The target, an Actinomycetes carrier domain-containing protein: MHLPTLEVSVDRLMAVSRISVFDPDTPLTTSGVDSLDLMEWVYDMQEQYPDLGVDETIVESIDDTVTFRAVHQQLLAVHSTVAVAPAAGGK

The starting binder, a 117-residue nanobody: QLQLVESGGGLVQAGGSMRLSCAASGSISNKLMGWHRQAPGKQRELVAAIFGGLTTYDDSVKGRFTISRDNTKNTVYLQMNSLKVEDTAVYYCARIGSGRNREANYWGQGTQVTVSS

Computed backbone of the complex, before any changes:
Amino acid sequence: MHLPTLEVSVDRLMAVSRISVFDPDTPLTTSGVDSLDLMEWVYDMQEQYPDLGVDETIVESIDDTVTFRAVHQQLLAVHSTVAVAPAAGGK
Amino acid sequence: QLQLVESGGGLVQAGGSMRLSCAASGSISNKLMGWHRQAPGKQRELVAAIFGGLTTYDDSVKGRFTISRDNTKNTVYLQMNSLKVEDTAVYYCARIGSGRNREANYWGQGTQVTVSS
Repeated sequence: MHLPTLEVSVDRLMAVSRISVFDPDTPLTTSGVDSLDLMEWVYDMQEQYPDLGVDETIVESIDDTVTFRAVHQQLLAVHSTVAVAPAAGGK
Repeated sequence: QLQLVESGGGLVQAGGSMRLSCAASGSISNKLMGWHRQAPGKQRELVAAIFGGLTTYDDSVKGRFTISRDNTKNTVYLQMNSLKVEDTAVYYCARIGSGRNREANYWGQGTQVTVSS
């Protein structure tokens, strides 16, 4: 199974939202990315990585504290068999 | 390829309700579907979208409009309540393309909604 890197996830989010500047470490609610952009991103990731089994629930509850890095780590944590840490780093 | 046909539009009094339907020629399960509208002289704008269990709405219609679907009938609905004159537009059903494949968006021909005061 090929897992997306954060860079790939960010590139695909920027493409669907048509933004040219994006920081995955700031709150997602301040980024100019809206709910439709996130839906489009999940749909795109499902098509590119069908074996992940990711669905829309990873973008269901985005509050002012959630970064895109955390969303990406949730995507990996749901379906990764490698002991890669979730967004909280290294655990 | 995929064909989308809107129906249910017409003339309605302000404060009234209307339900739009969008019949798809193929499966809409696991597709990102939406309703857009275009008022005279304006750009087409998103009204509502549905994907899996998630919905999103333009701020101008939140609390008044509801998007839903029936996957067994390959049909998407837009329930419009508390209609305002500014809701007057041609309403389009869409299948919204994924990311780098956005070229595959499919549009219906549109249905006119006219809200009279």

The site was a largely helical surface, where target L36, M39, V42 and Y43 offered nonpolar contacts among the acidic E40, D44, E47, E56 and E60. Numbering is sequential along each chain and follows no antibody scheme. All structures and binding effects described here were computed, and none was measured.

## R100K in CDR3

Binder R100 rested against target A15, close to the like charge of target R12. Introducing R100K gave no real shift in predicted binding, and the start remained the running best. The lysine kept the positive charge but found no stable partner, suggesting that the A15 contact was worth little.

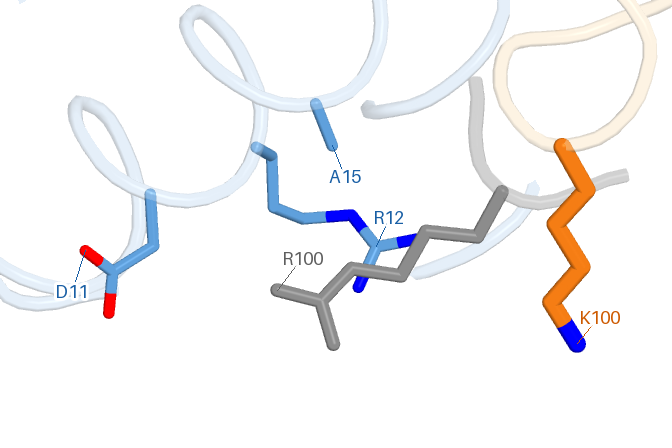
R100K beside target D11, R12 and A15, with the old side chain gray, the new one orange and target residues blue. These views use one predicted model apiece and draw its polar contacts as dashes; a bond that most other predictions lack is treated as absent in the text.

## T55W in CDR2

Binder T55 only grazed target M39. In our computational screen, T55W was predicted to leave binding about unchanged, and it was not kept. The binder adopted a different pose, with a backbone-to-backbone hydrogen bond from W55 to target S35. Such a bond needs no indole ring, which may be why the added bulk earned nothing.

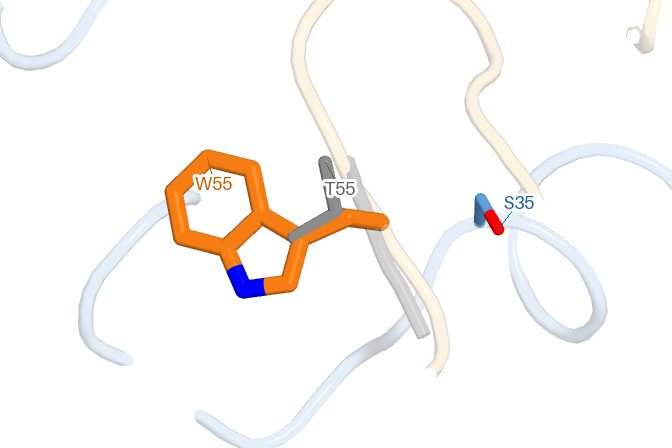
T55W and target S35, with the old binder laid onto the new pose.

## L54R in CDR2

Binder L54 lay against target E56 and E60. Once L54R was made, the modelled interaction was undermined, so leucine stayed. The mutant could not be placed reliably on the target. Although arginine might seem a natural partner for two glutamates, the result suggested that nonpolar packing mattered more here.

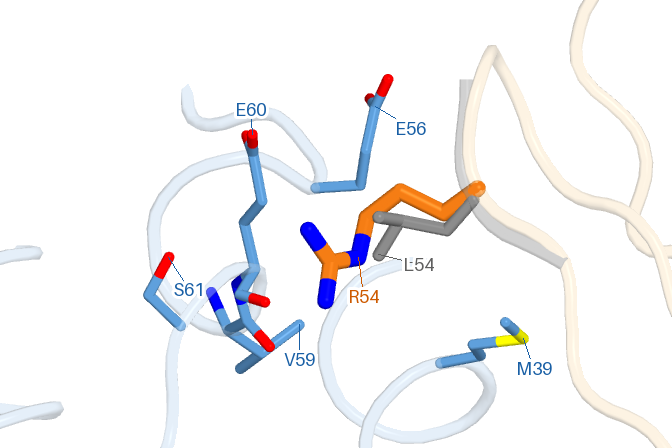
L54R laid onto the earlier pose, near target M39, E56, V59 and E60.

## F51L in CDR2

Binder F51 contacted target M39, V42, Y43 and E56. Following F51L, the binder was expected to bind about as strongly as before, and the mutation was dropped. Leucine held all those partners except E56, while binder R102 gained packing against target V16. A smaller hydrophobic side chain apparently sufficed in this pose.

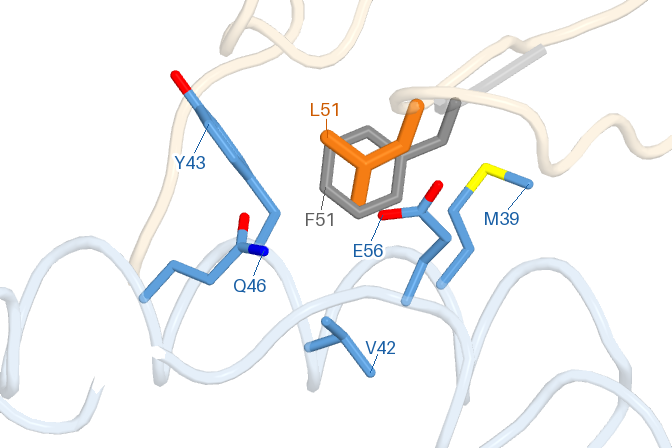
F51L among target M39, V42, Y43, Q46 and E56.

## L32I in CDR1

Binder L32 sat against target L36, M39 and E40. Introducing L32I gave a large improvement in predicted binding, and this mutant became the running best.

The pose shifted, with I32 touching target M39, E40 and Y43 and its backbone hydrogen-bonding to Y43. Binder N30 gained packing against target D55 and hydrogen bonds with target E56. In exchange, target Y43 lost its contacts with binder F51 and R95, and target E56 lost its bond to binder G53. Isoleucine branches closer to the backbone than leucine, and that shape probably let CDR1 settle differently against the helix.

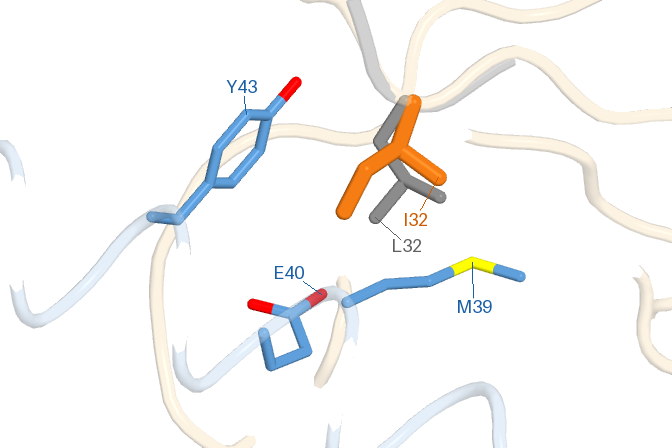
L32I with target M39, E40 and Y43, the old binder laid onto the new pose.

## G97V in CDR3

Binder G97 lightly brushed target E40 and Y43. Our screen predicted that G97V would leave binding much the same, so glycine was retained. Valine only skimmed Y43. Elsewhere, new backbone hydrogen bonds from binder T55 to target S35 and binder G99 to target E40 may have offset packing lost by binder I32, S98 and R102.

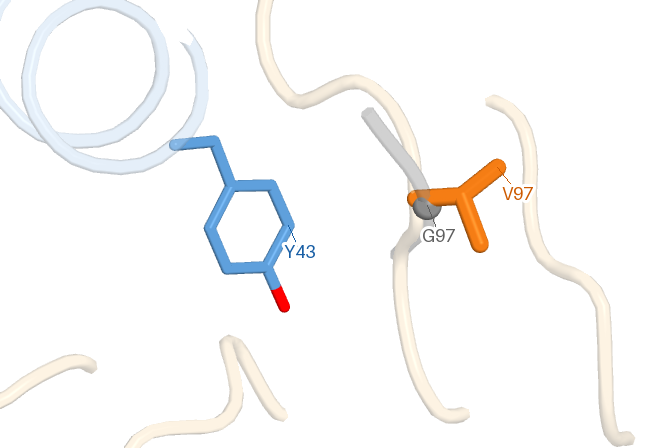
G97V next to target Y43.

## R102D in CDR3

Binder R102 lay against target L36 and E40 and formed a salt bridge with target D37. Once R102D was made, the computed interaction was strengthened, and the mutation joined L32I in the running best.

The aspartate had no lasting contact with the target, and binder I32 lost its packing against target E40. However, binder R100 gained a salt bridge with target D44, despite coming near target R12, and binder N101 gained a hydrogen bond to target E47. The benefit was probably indirect, arising from a rearranged CDR3.

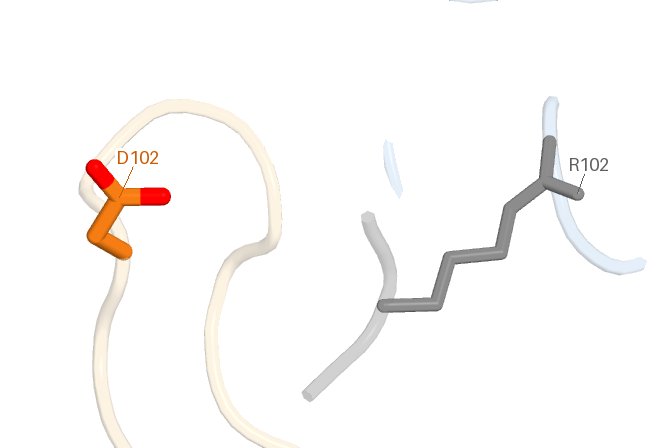
R102D with the old binder laid onto the new pose and no target residue near enough to draw.

## I32V in CDR1

Binder I32 touched target M39 and Y43, with a backbone hydrogen bond to the latter. Following I32V, the binder was predicted to bind more weakly, and isoleucine stayed. Valine kept those contacts, but among other changes, binder G52 lost its backbone bond to target E56. With leucine also inferior, the position seemed to need both isoleucine's early branch and its extra carbon over valine.

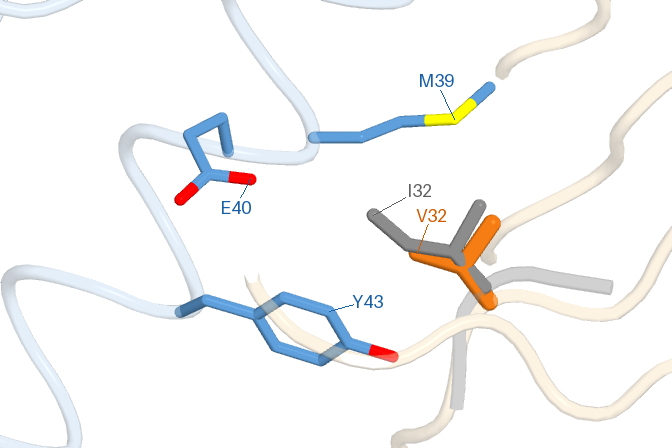
I32V against target M39, E40 and Y43.

## T56L in CDR2

Binder T56 made only glancing contact with target D34, S35, L36 and M39. Introducing T56L brought a steep decline in predicted binding, and it was discarded. Leucine packed against target L36, while binder N101 lost its bond to target E47. Removing a hydrogen-bonding group beside target D34 and S35 may have been costly, though the contacts did not explain so large a drop.

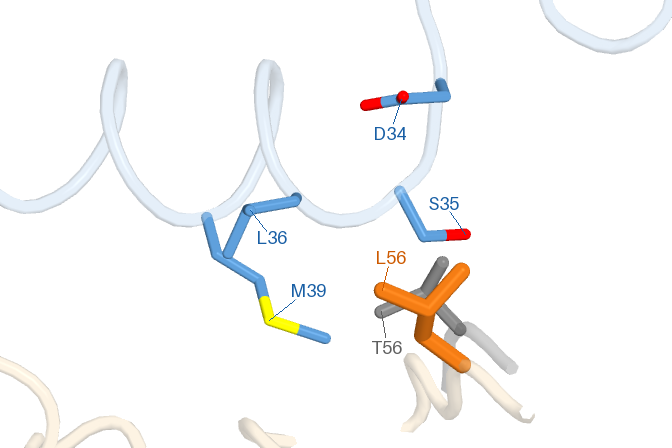
T56L beside target D34, S35, L36 and M39.

## L54D in CDR2

In the running best, binder L54 nestled among target L38, M39, V59 and I62. In our screen, L54D was predicted to weaken binding severely, and it was not carried forward. No dependable pose emerged. Burying a carboxylate among nonpolar residues on an acidic target would be expensive, a reading consistent with the poor result for charged arginine.

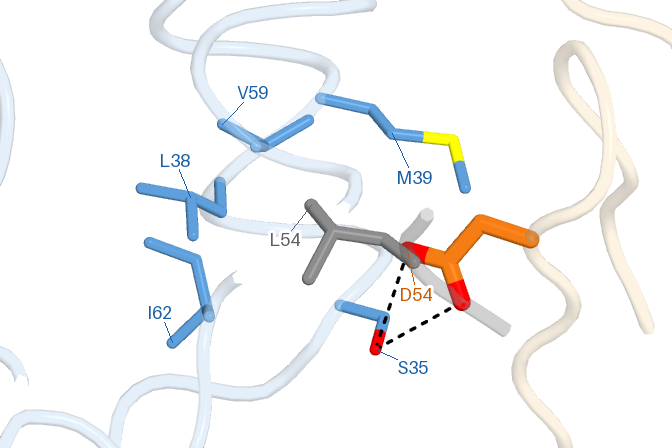
L54D with target S35, L38, M39, V59 and I62.

## I50R in CDR2

Binder I50 had only marginal contact with target M39. Once I50R was made, the modelled interaction was preserved roughly as in the running best, which stayed unchanged. Arginine likewise just reached M39. This side chain probably lay too far outside the interface for its charge to matter.

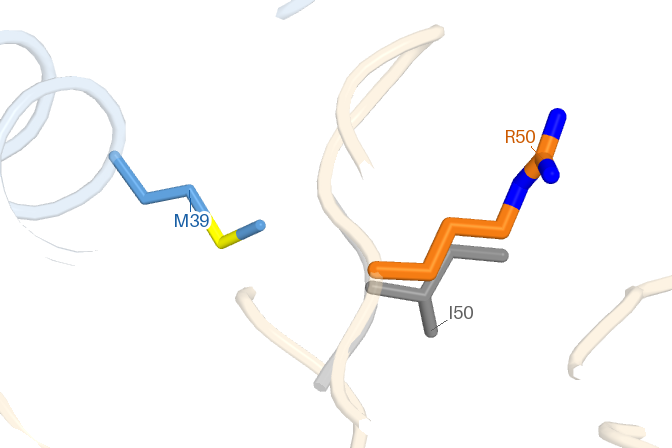
I50R near target M39.

## S98G in CDR3

Binder S98 skimmed target E40 and Y43. Following S98G, the binder was expected to bind more weakly, so serine was kept. Glycine retained only a faint contact with Y43, and hydrogen bonds from binder N71 to target E56 and binder N101 to target E47 disappeared. Since serine touched so little, added loop flexibility was a plausible cause.

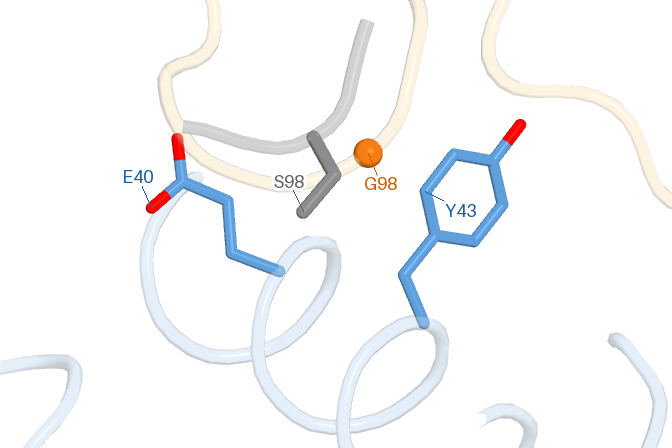
S98G alongside target E40 and Y43.

## R100Y in CDR3

Binder R100, still near target R12, now packed against target V16 and D44 and formed a salt bridge with D44. Introducing R100Y produced a large decline in predicted binding, and the mutant was set aside. Its pose was uncertain, but tyrosine could not have supplied the salt bridge. Lysine's earlier tolerance, though in a different background, also fitted a preference for positive charge.

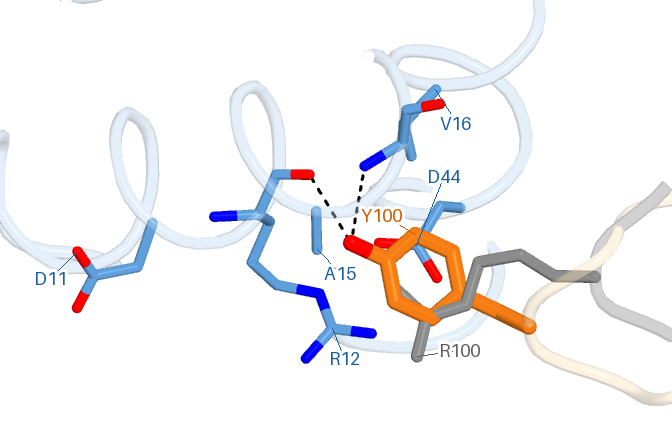
R100Y among target D11, R12, A15, V16 and D44.

## L54V in CDR2

Binder L54 occupied the hydrophobic patch of target L38, M39, V59 and I62. The screen predicted that L54V would weaken binding sharply, and leucine again stayed. Valine touched target M39, E56, V59 and E60 but missed L38 and I62. The pose shifted, and binder N30 lost its hold on target D55 and E56. Hydrophobicity alone seemed insufficient without leucine's reach.

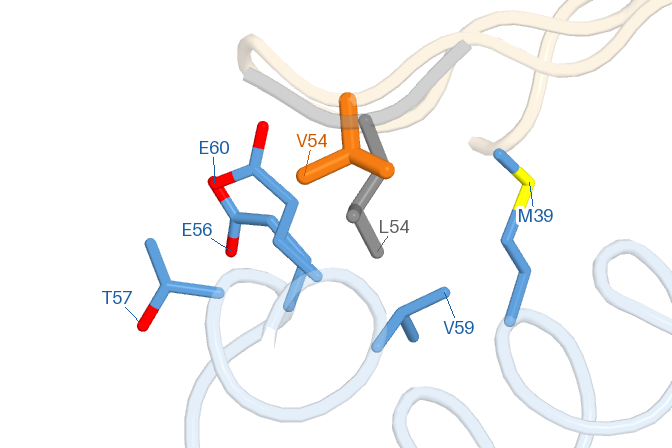
L54V with target M39, E56, V59 and E60, the old binder laid onto the new pose.

## N30L in CDR1

Binder N30 rested against target D55 and hydrogen-bonded with target E56 through both its backbone and its side chain. Once N30L was made, the computed interaction was badly undermined, and the mutation was rejected. Leucine merely brushed target Y43. Backbone bonds from binder I32 to target Y43 and binder G52 to target E56 also vanished, although binder G53 regained one to E56. The asparagine amide probably anchored this arrangement of the loops.

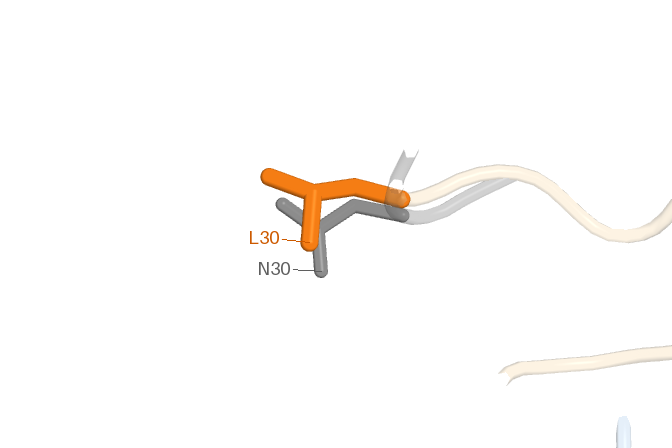
N30L with the old binder laid onto the new pose and no target residue within drawing range.

## N101S in CDR3

Binder N101 formed a hydrogen bond with target E47. Following N101S, the binder was predicted to bind about as strongly as before, and the running best stood. Serine made the same bond, suggesting that either small polar side chain could serve.

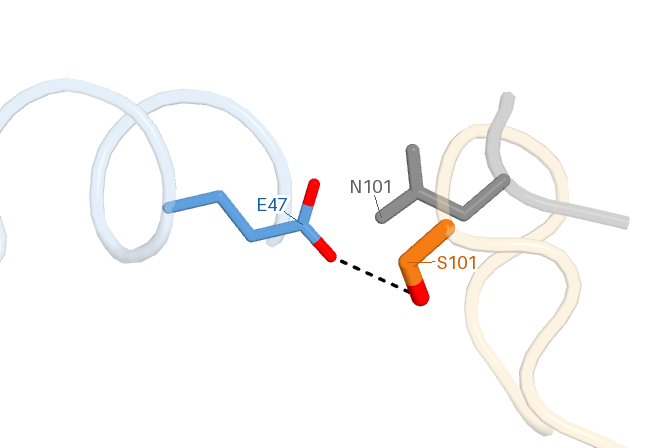
N101S next to target E47.

## T56W in CDR2

Binder T56 sat at the fringe of target D34, S35, L36 and M39. Introducing T56W gave an improvement in predicted binding, and this mutant became the running best.

Tryptophan hydrogen-bonded to target D34 and packed against target L36, which binder framework residue L46 now also contacted. An indole offers both a broad nonpolar face and an NH donor, which may explain why it helped where leucine hurt. The bond from binder N101 to target E47 was lost in both mutants, so that loss was unlikely to explain the leucine result.

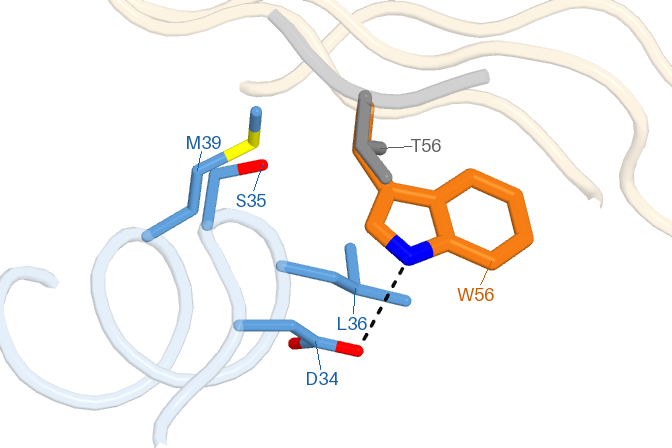
T56W beside target D34, S35, L36 and M39.

## The resulting design

The best design overall carried L32I, T56W and R102D. It was predicted to bind far better than the start, and its interface was modelled with confidence.

Its sequence: QLQLVESGGGLVQAGGSMRLSCAASGSISNKIMGWHRQAPGKQRELVAAIFGGLTWYDDSVKGRFTISRDNTKNTVYLQMNSLKVEDTAVYYCARIGSGRNDEANYWGQGTQVTVSS

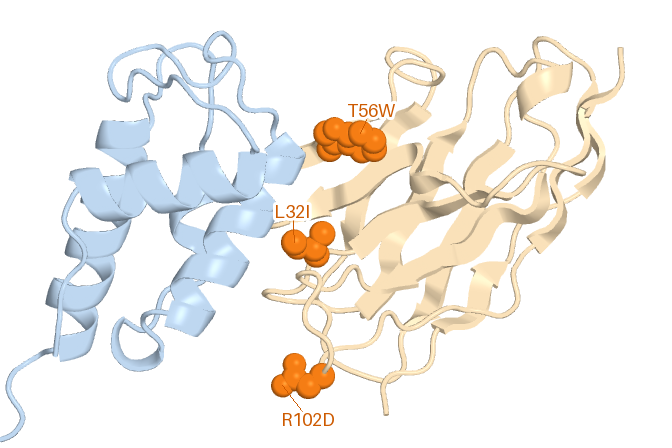
The whole final complex, with the target pale blue, the binder pale orange and side chains that differ from the start as orange spheres.

## What the predictions favored

The predictions favored closely fitted hydrophobic side chains around target M39. On the binder, that meant isoleucine at 32 against target M39 and Y43, and leucine at 54 reaching target L38, V59 and I62. Binder F51 covered target V42, although leucine did as well in the starting pose.

Around this core, they favored specific polar partners: binder N30 for the backbone of target E56, binder W56 for target D34 with packing against L36, and a positive charge at binder 100 for target D44. Serine was preferred to glycine at binder 98, and aspartate to arginine at binder 102, both probably through loop shape. Binder positions 50, 55, 97 and 101 each tolerated the one substitution tried.

The binder changes to avoid, by these predictions, were charge or a shorter side chain at 54, leucine or valine at 32, leucine in place of the hydrogen-bonding side chains at 30 and 56, and tyrosine at 100. Despite the target's acidity, positive charge appeared useful only where it was well placed.